# Designing a minibinder for a LysR family regulator

Our target is a LysR family transcriptional regulator from Marinilabiliales.

Target sequence: MTEVELHIHVNKDGKLLVTPERIHLLRLIEETGSLLTASKQVGVSYNKAWKMIDAMNSISSSPVVSKQRGGSGGGGAVVTDFGRLILDEYAVMEKVVSQFTQKFNAEINM

Starting minibinder: MLSPEFVMTIRDESDDEIIRARFEVVGNDLYAYVDRKNFYPVATGILRPDGTADLVFERKEKPRRR

Modelled complex:
Amino acid sequence: MTEVELHIHVNKDGKLLVTPERIHLLRLIEETGSLLTASKQVGVSYNKAWKMIDAMNSISSSPVVSKQRGGSGGGGAVVTDFGRLILDEYAVMEKVVSQFTQKFNAEINM
Amino acid sequence: MLSPEFVMTIRDESDDEIIRARFEVVGNDLYAYVDRKNFYPVATGILRPDGTADLVFERKEKPRRR
């Protein structure tokens, strides 16, 4: 029996803005205050985490993550107010999709 | 053939909003009709044989500047 599993992607202007992996990274930056820690928990390199941030910032109308200090690197990433809007929007979509998935999977298992 | 309509109420402490959503599967094509500000109302996906899909929402492009 196959259960449905939906992964939410958000495009802007046809370009990939956020995915489950990118949302996971953003949430972990906000929770831990550390891009390095967040990247390890997501399972990507620190450099890849920065590339993910740069990609989101280049596609969005406002930065999703801002750099606070440029010094020796590493610790200056902060989710912006726009980034929080994106997180809130995504969370609503997660609730919608989750409720559908639960009902649909229950019906195919009759 | 009519697809089931699924209406969801999503609320939080700061928002007393009812979100209507309807899902439809036509062959392997999945459609999600979700009435959300800042988004086009239809998200699409293709169901794979293992039951997974990437459901893609398109966030609205800002109006062009003059």

Every structure and binding effect here is a model's prediction, presumably sensible but never measured.

## The helix face and the paired strand

Our first candidate mutates the binder with Phe6Tyr, Ser14Thr and Phe23Val. Both phenylalanines rest on target Phe100, while Ser14 has no steady partner. Introducing these mutations sharply lowers predicted affinity. No convincing bound structure emerges, perhaps because valine is too small to cover that greasy helix face.

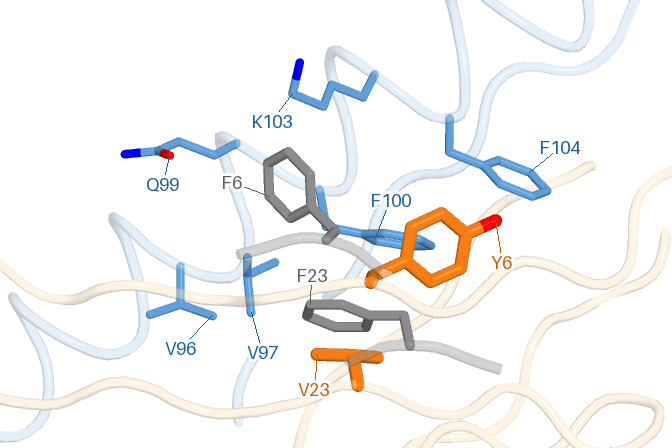
Phe6Tyr and Phe23Val are overlaid on the earlier pose near target Phe100, with old side chains gray, new ones orange and target residues blue. Only one of the repeated predictions is pictured each time, with dashes for its possible hydrogen bonds; the description keeps to bonds found in a majority of the models.

Next come Phe6Leu, Phe39Leu and Phe57Tyr. Binder Phe6 touches target Phe100 and Lys103; the other two share target Met93. Should these be adopted, we predict a far weaker hold. The binder cannot be placed reliably, and burying a hydroxyl at position 57 is one possible cost.

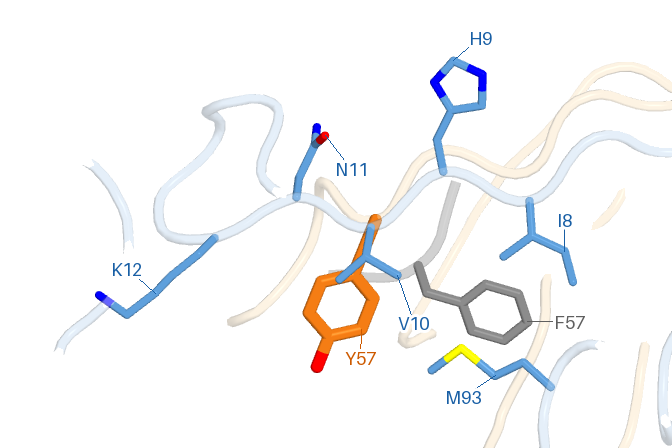
Phe57Tyr is overlaid on the earlier pose beside target Ile8 and Met93.

Now take Phe6Tyr, Pro41Tyr and Gly51Leu. Binder Phe6 lies against the helix, Pro41 has no lasting contact, and Gly51 pairs backbones with target Glu5. For this variant, we'd expect stronger binding, and it becomes the running best.

Tyr6 reaches target Phe104 and hydrogen-bonds to target Glu107. Tyr41 bonds to target Glu89 and leans on target Met93, while Leu51 covers target Thr2, Glu3 and Val4. Tyrosine plausibly suits greasy patches edged by acids, but we can't separate the three contributions. All three mutations carry forward.

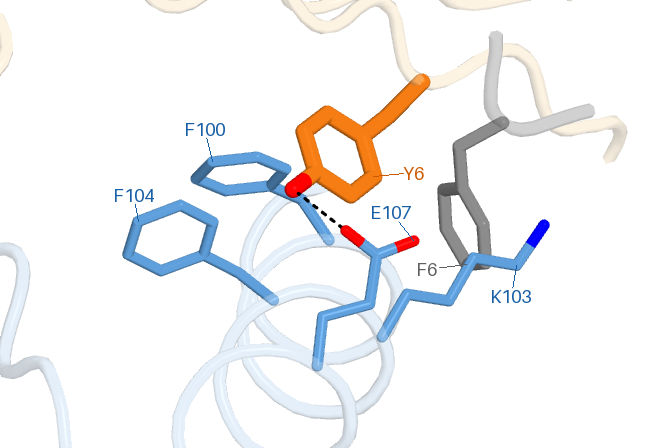
Phe6Tyr appears near target Phe100 and Glu107, with the old binder overlaid on the new pose.

On that background we try Tyr6Thr, Thr9Ala and Phe57Trp. Tyr6 holds the helix, Thr9 grazes target Gln99, and Phe57 nestles among target Ile8, Val10, Met93 and Val97. Introduce these and you get a predicted decline in binding. Thr6 keeps only target Phe100, and Trp57 loses target Ile8 and Val97, suggesting that the larger ring fits poorly.

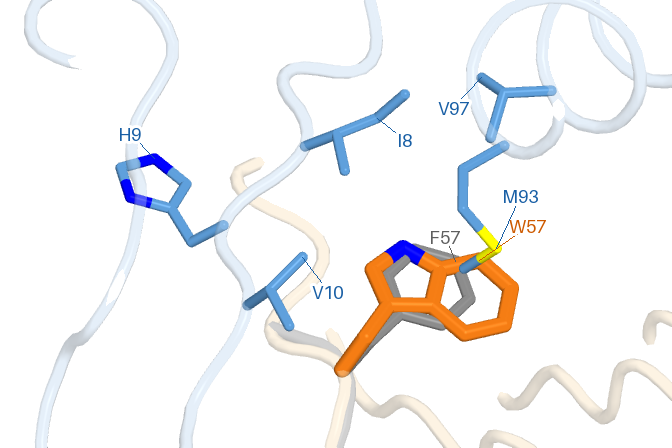
Phe57Trp is shown with target Ile8, Val10, Met93 and Val97.

Consider Val34Phe, Ala53His and Asp54Asn. Val34 touches target Met93 and Val96, Ala53 pairs with the target's strand, and Asp54 hydrogen-bonds to target His9. These mutations greatly reduce computed affinity. His53 preserves the pairing, but Asn54 drops its hydrogen bond, and Phe34 trades target Val96 for Val92. The histidine may prefer an acidic partner, and the new phenyl ring may crowd the helix.

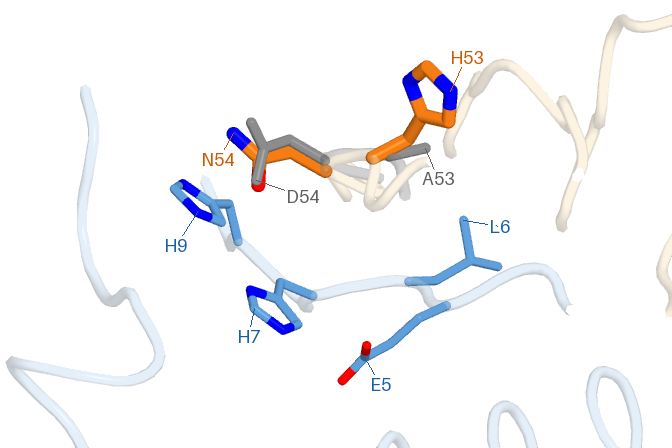
Ala53His and Asp54Asn are shown along target Glu5, His7 and His9.

## Around target Glu89 and Val96

Our next candidate carries Arg36Tyr, Phe57Leu and Arg59Trp. Arg36 forms a salt bridge with target Glu89, Phe57 fills the pocket between strand and helix, and Arg59 brushes target Asn11. Adopt these, and the target is expected to be held more weakly. Trp59 gains broad contact, including target Phe82 and Ile86, apparently too little to offset the lost salt bridge and Leu57's reduced packing.

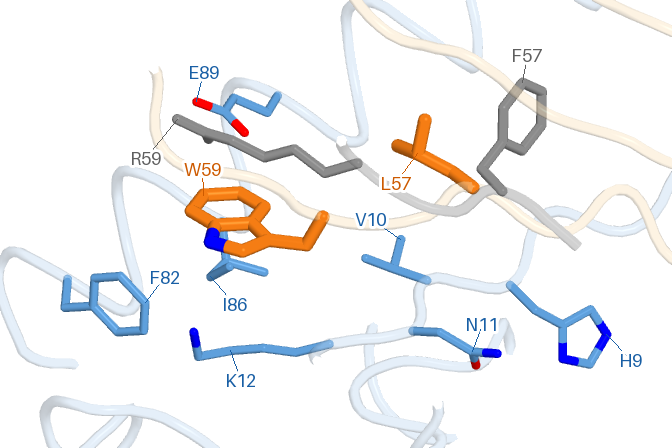
Phe57Leu and Arg59Trp appear with target Val10, Phe82 and Ile86.

What about Phe23Arg, Arg36Tyr and Thr52Val? Phe23 covers target Val96, Val97 and Phe100, Arg36 pairs with target Glu89, and Thr52 skims target Glu5. Here we'd expect much weaker binding than the running best's. The binder shifts, Arg23 leaves both target valines, and the salt bridge goes. A charged side chain probably suits this hydrophobic patch badly.

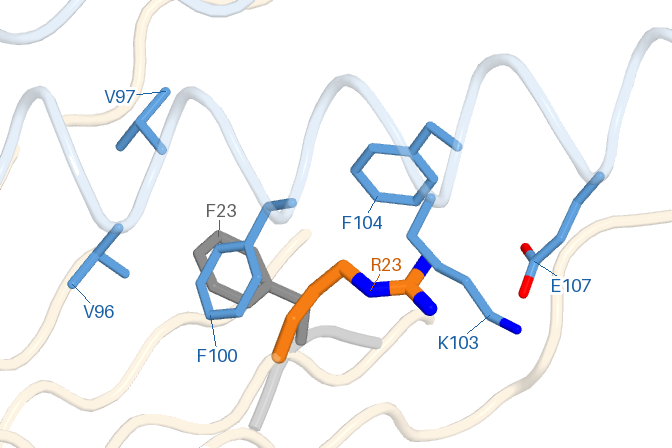
Phe23Arg is shown with target Val96, Phe100 and Phe104.

We turn to Ile10Tyr, Phe23Ala and Phe39Lys. Ile10 and Phe23 share target Val96, while Phe39 hardly reaches target Glu89. Make these mutations and modelled binding declines. Tyr10 hydrogen-bonds to target Lys95 and Lys39 forms a salt bridge with target Glu89, but Ala23 retains only target Phe100. The polar gains seem not to repay the lost packing.

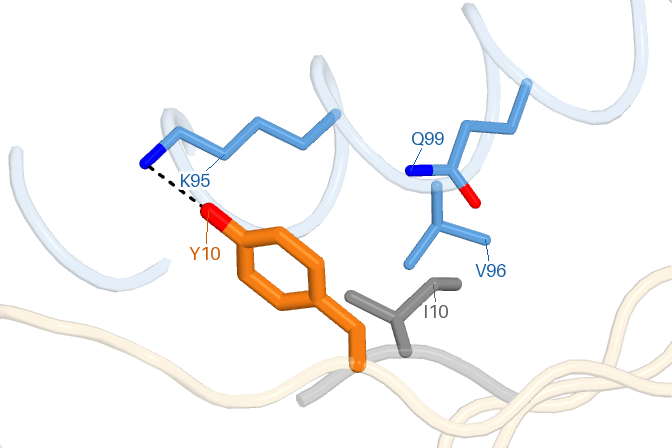
Ile10Tyr appears beside target Lys95, Val96 and Gln99.

Next are Val7Lys, Leu47Trp and Leu55Ser. Val7's backbone bonds to target Lys103, Leu47 grazes target Val4, and Leu55 pairs backbones with target His7 and His9. Introducing this set lowers predicted affinity steeply, leaving no trustworthy pose. Serine could make the same backbone bonds, so the contacts alone don't explain it.

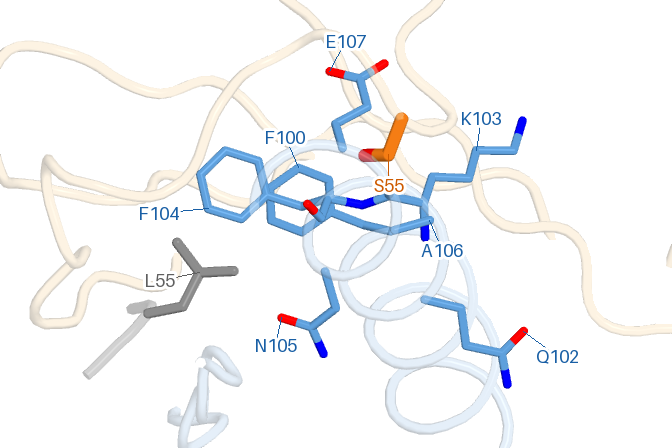
Leu55Ser is overlaid on the earlier pose, with target Phe100, Lys103 and Glu107 drawn.

Now we try Ile10Arg, Asp12Phe and Arg36Ser. Ile10 touches target Val96 and Gln99, Asp12 brushes target Val92, and Arg36 supplies its salt bridge. Should these be adopted, the predicted hold weakens. Phe12 takes over Ile10's partners and Arg10 moves to target Phe100, but Ser36 has no stable contact. Losing the charge pair may contribute.

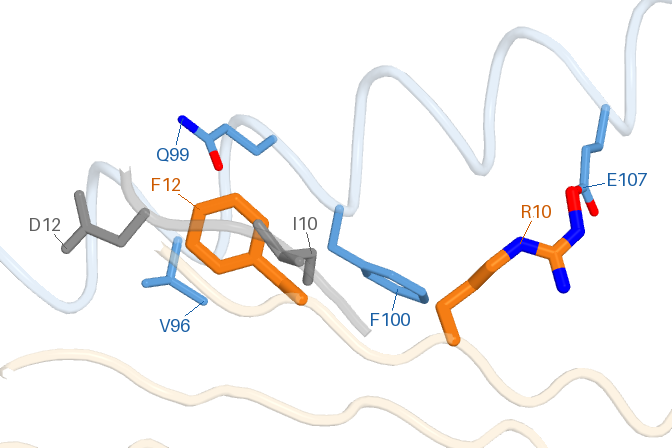
Ile10Arg and Asp12Phe appear near target Val96, Gln99 and Phe100, with the old binder overlaid on the new pose.

## The pocket between strand and helix

Take Tyr6Arg, Phe39His and Phe57Leu. Tyr6 spans target Phe100 to Glu107, Phe39 skims target Glu89, and Phe57 occupies the pocket. For this variant, we'd expect binding about on par with the running best, which stays unchanged.

Arg6 loses steady contact, while His39 hydrogen-bonds to target Glu89. This time Leu57 keeps target Ile8, Val10 and Met93. So leucine can apparently serve in some settings, and Tyr6's contacts are either dispensable or compensated here.

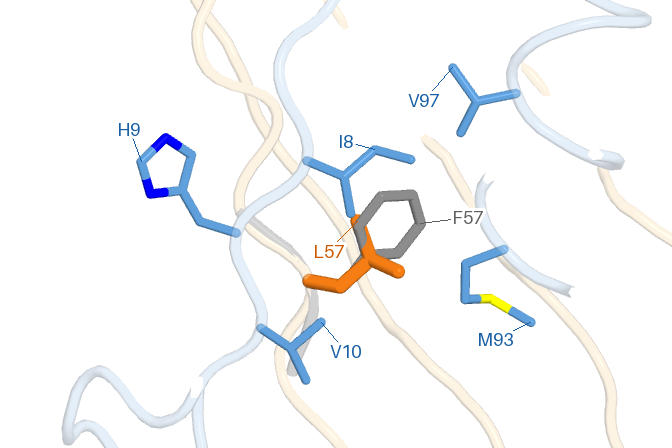
Phe57Leu is shown with target Ile8, Val10 and Met93.

Compare Tyr6Leu, Leu55Tyr and Phe57Val, which alter that helix contact, the paired strand and the pocket residue. Introduce them and you get a large predicted drop in binding. The bound arrangement is uncertain, though valine may be too short to span the pocket.

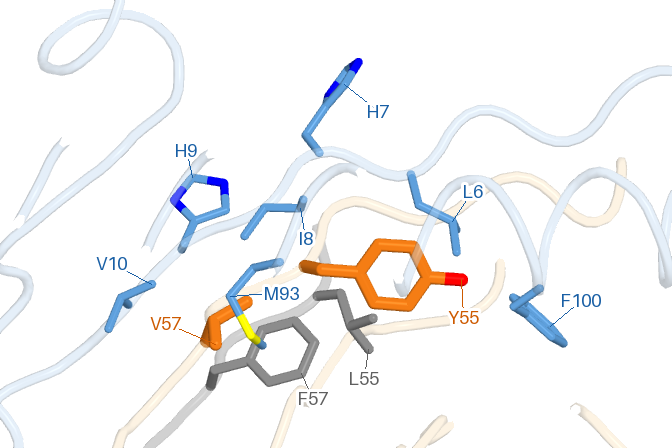
Phe57Val and Leu55Tyr are overlaid on the earlier pose near target Leu6, Ile8 and Met93.

Another candidate combines Val34Ile, Tyr41His and Phe57Met. All three original residues touch target Met93. The combination cuts computed affinity severely and yields no dependable complex. Each swap looks modest, but together they may disturb the fit around that methionine.

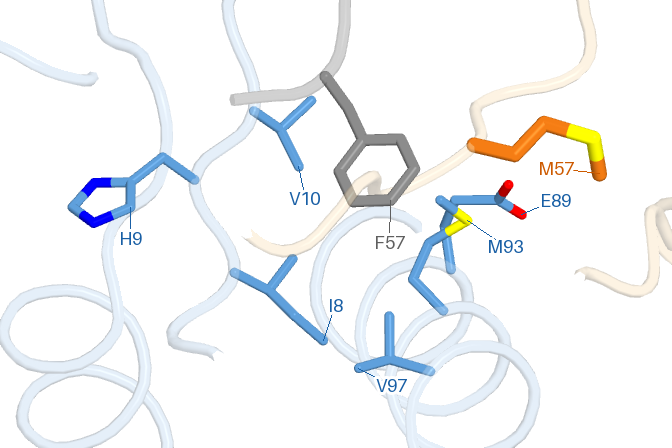
Phe57Met is overlaid on the earlier pose beside target Val10 and Met93.

Then we have Tyr41Arg, Ala53Leu and Phe57Val. Tyr41 bonds to target Glu89, Ala53 pairs with target Glu5 and His7, and Phe57 fills the pocket. With these adopted, we expect the target to be held far more loosely. The placement is again unreliable. Valine at 57 is a recurring suspect, although it is never tested alone.

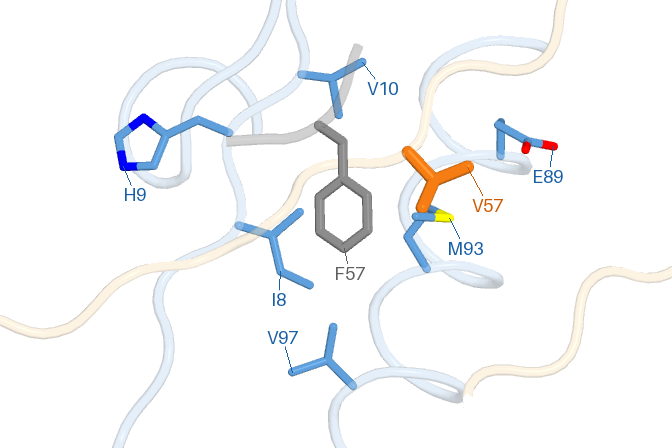
Phe57Val is overlaid on the earlier pose near target Ile8, Met93 and Val97.

## Along the target helix

Consider Thr9Ala, Phe23Trp and Arg36Leu. Thr9 grazes target Gln99, Phe23 covers the hydrophobic patch, and Arg36 pairs with target Glu89. We'd expect this variant to bind more weakly than the running best. Trp23 keeps the same partners, and Leu36 gives up the salt bridge. Binder Arg59 forms a replacement, however, so the cause is unclear.

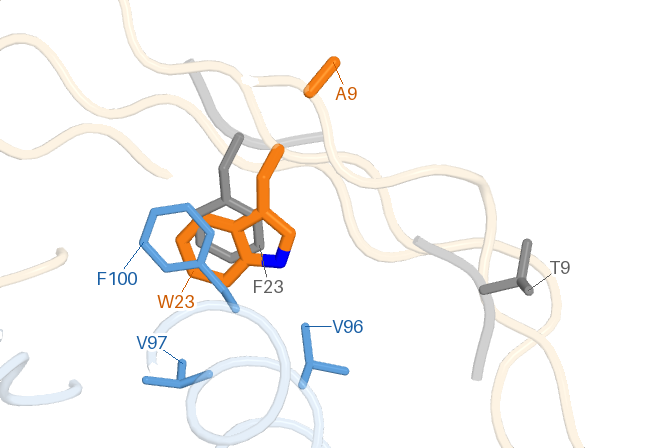
Phe23Trp and Thr9Ala appear with target Val96, Val97 and Phe100.

Next come Phe23Tyr, Asp54Glu and Leu55Met. Phe23 sits on that same patch, while Asp54 and Leu55's backbone bond to target His9. Introduce these and predicted binding falls substantially. Tyr23 exchanges its valine packing for a hydrogen bond to target Val96's backbone, Glu54 loses the histidine bond, and binder Tyr6 loses much of its grip. Met55 gains target Leu6, but the added hydroxyl and longer acid may upset a close fit.

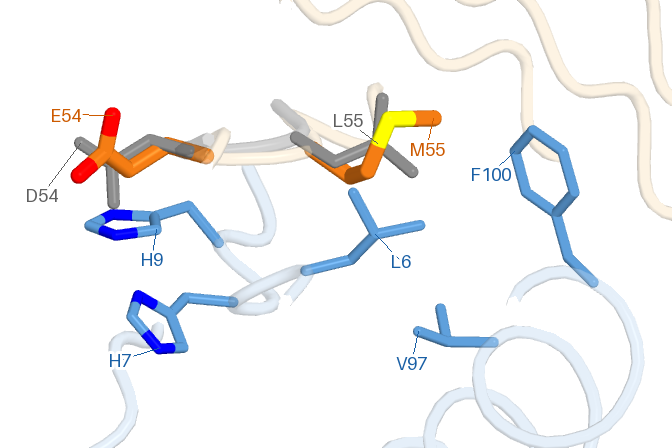
Leu55Met and Asp54Glu are shown with target Leu6, His7 and His9.

Now take Ser14Thr, Asp16Gly and Ile19Val. Neither Ser14 nor Asp16 has a steady partner, and Ile19 only brushes target Val92 and Val96. Introducing these mutations raises predicted affinity, and all three are kept. Thr14 meets target Asp88, Val19 settles on target Val92, and Gly16 stays out of contact. Smaller side chains at 16 and 19 may let this edge sit closer, even though binder Asp12 now approaches the like-charged target Glu89.

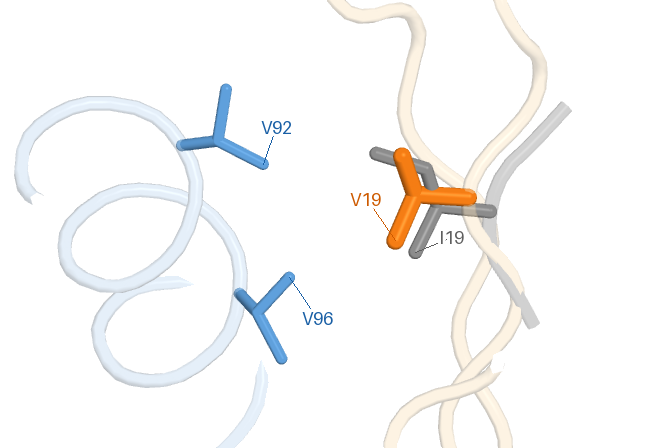
Ile19Val appears beside target Val92 and Val96.

## What this target wants

That candidate is the overall best, predicted to bind far better than the start. It carries Phe6Tyr, Ser14Thr, Asp16Gly, Ile19Val, Pro41Tyr and Gly51Leu.

Final sequence: MLSPEYVMTIRDETDGEIVRARFEVVGNDLYAYVDRKNFYYVATGILRPDLTADLVFERKEKPRRR

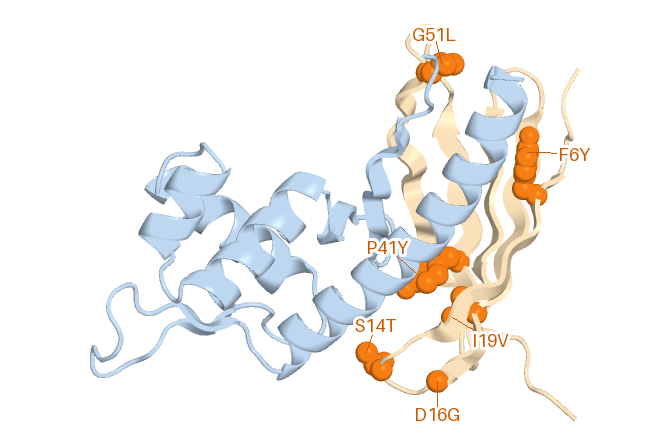
The final complex shows the target in pale blue and the binder in pale orange, with mutated side chains as orange spheres.

The predictions favor a binder strand, residues 51 to 57, that pairs backbones with target Glu5 through Asn11. Along it, they favor leucine at 51, aspartate at 54 for target His9, and phenylalanine at 57 for the pocket, where leucine is sometimes tolerated.

Against the helix, they favor phenylalanine at binder position 23, aliphatic side chains at 10, 19 and 34, tyrosines at 6 and 41 to combine packing with hydrogen bonds, and arginine at 36 opposite target Glu89.

They lean against shrinking binder position 23 or making it polar, putting valine or a larger ring at 57, and removing Arg36. Because the mutations always come in groups, these preferences remain inferences. Still, new contacts elsewhere repeatedly fail to rescue predicted binding once the central hydrophobic packing is disturbed.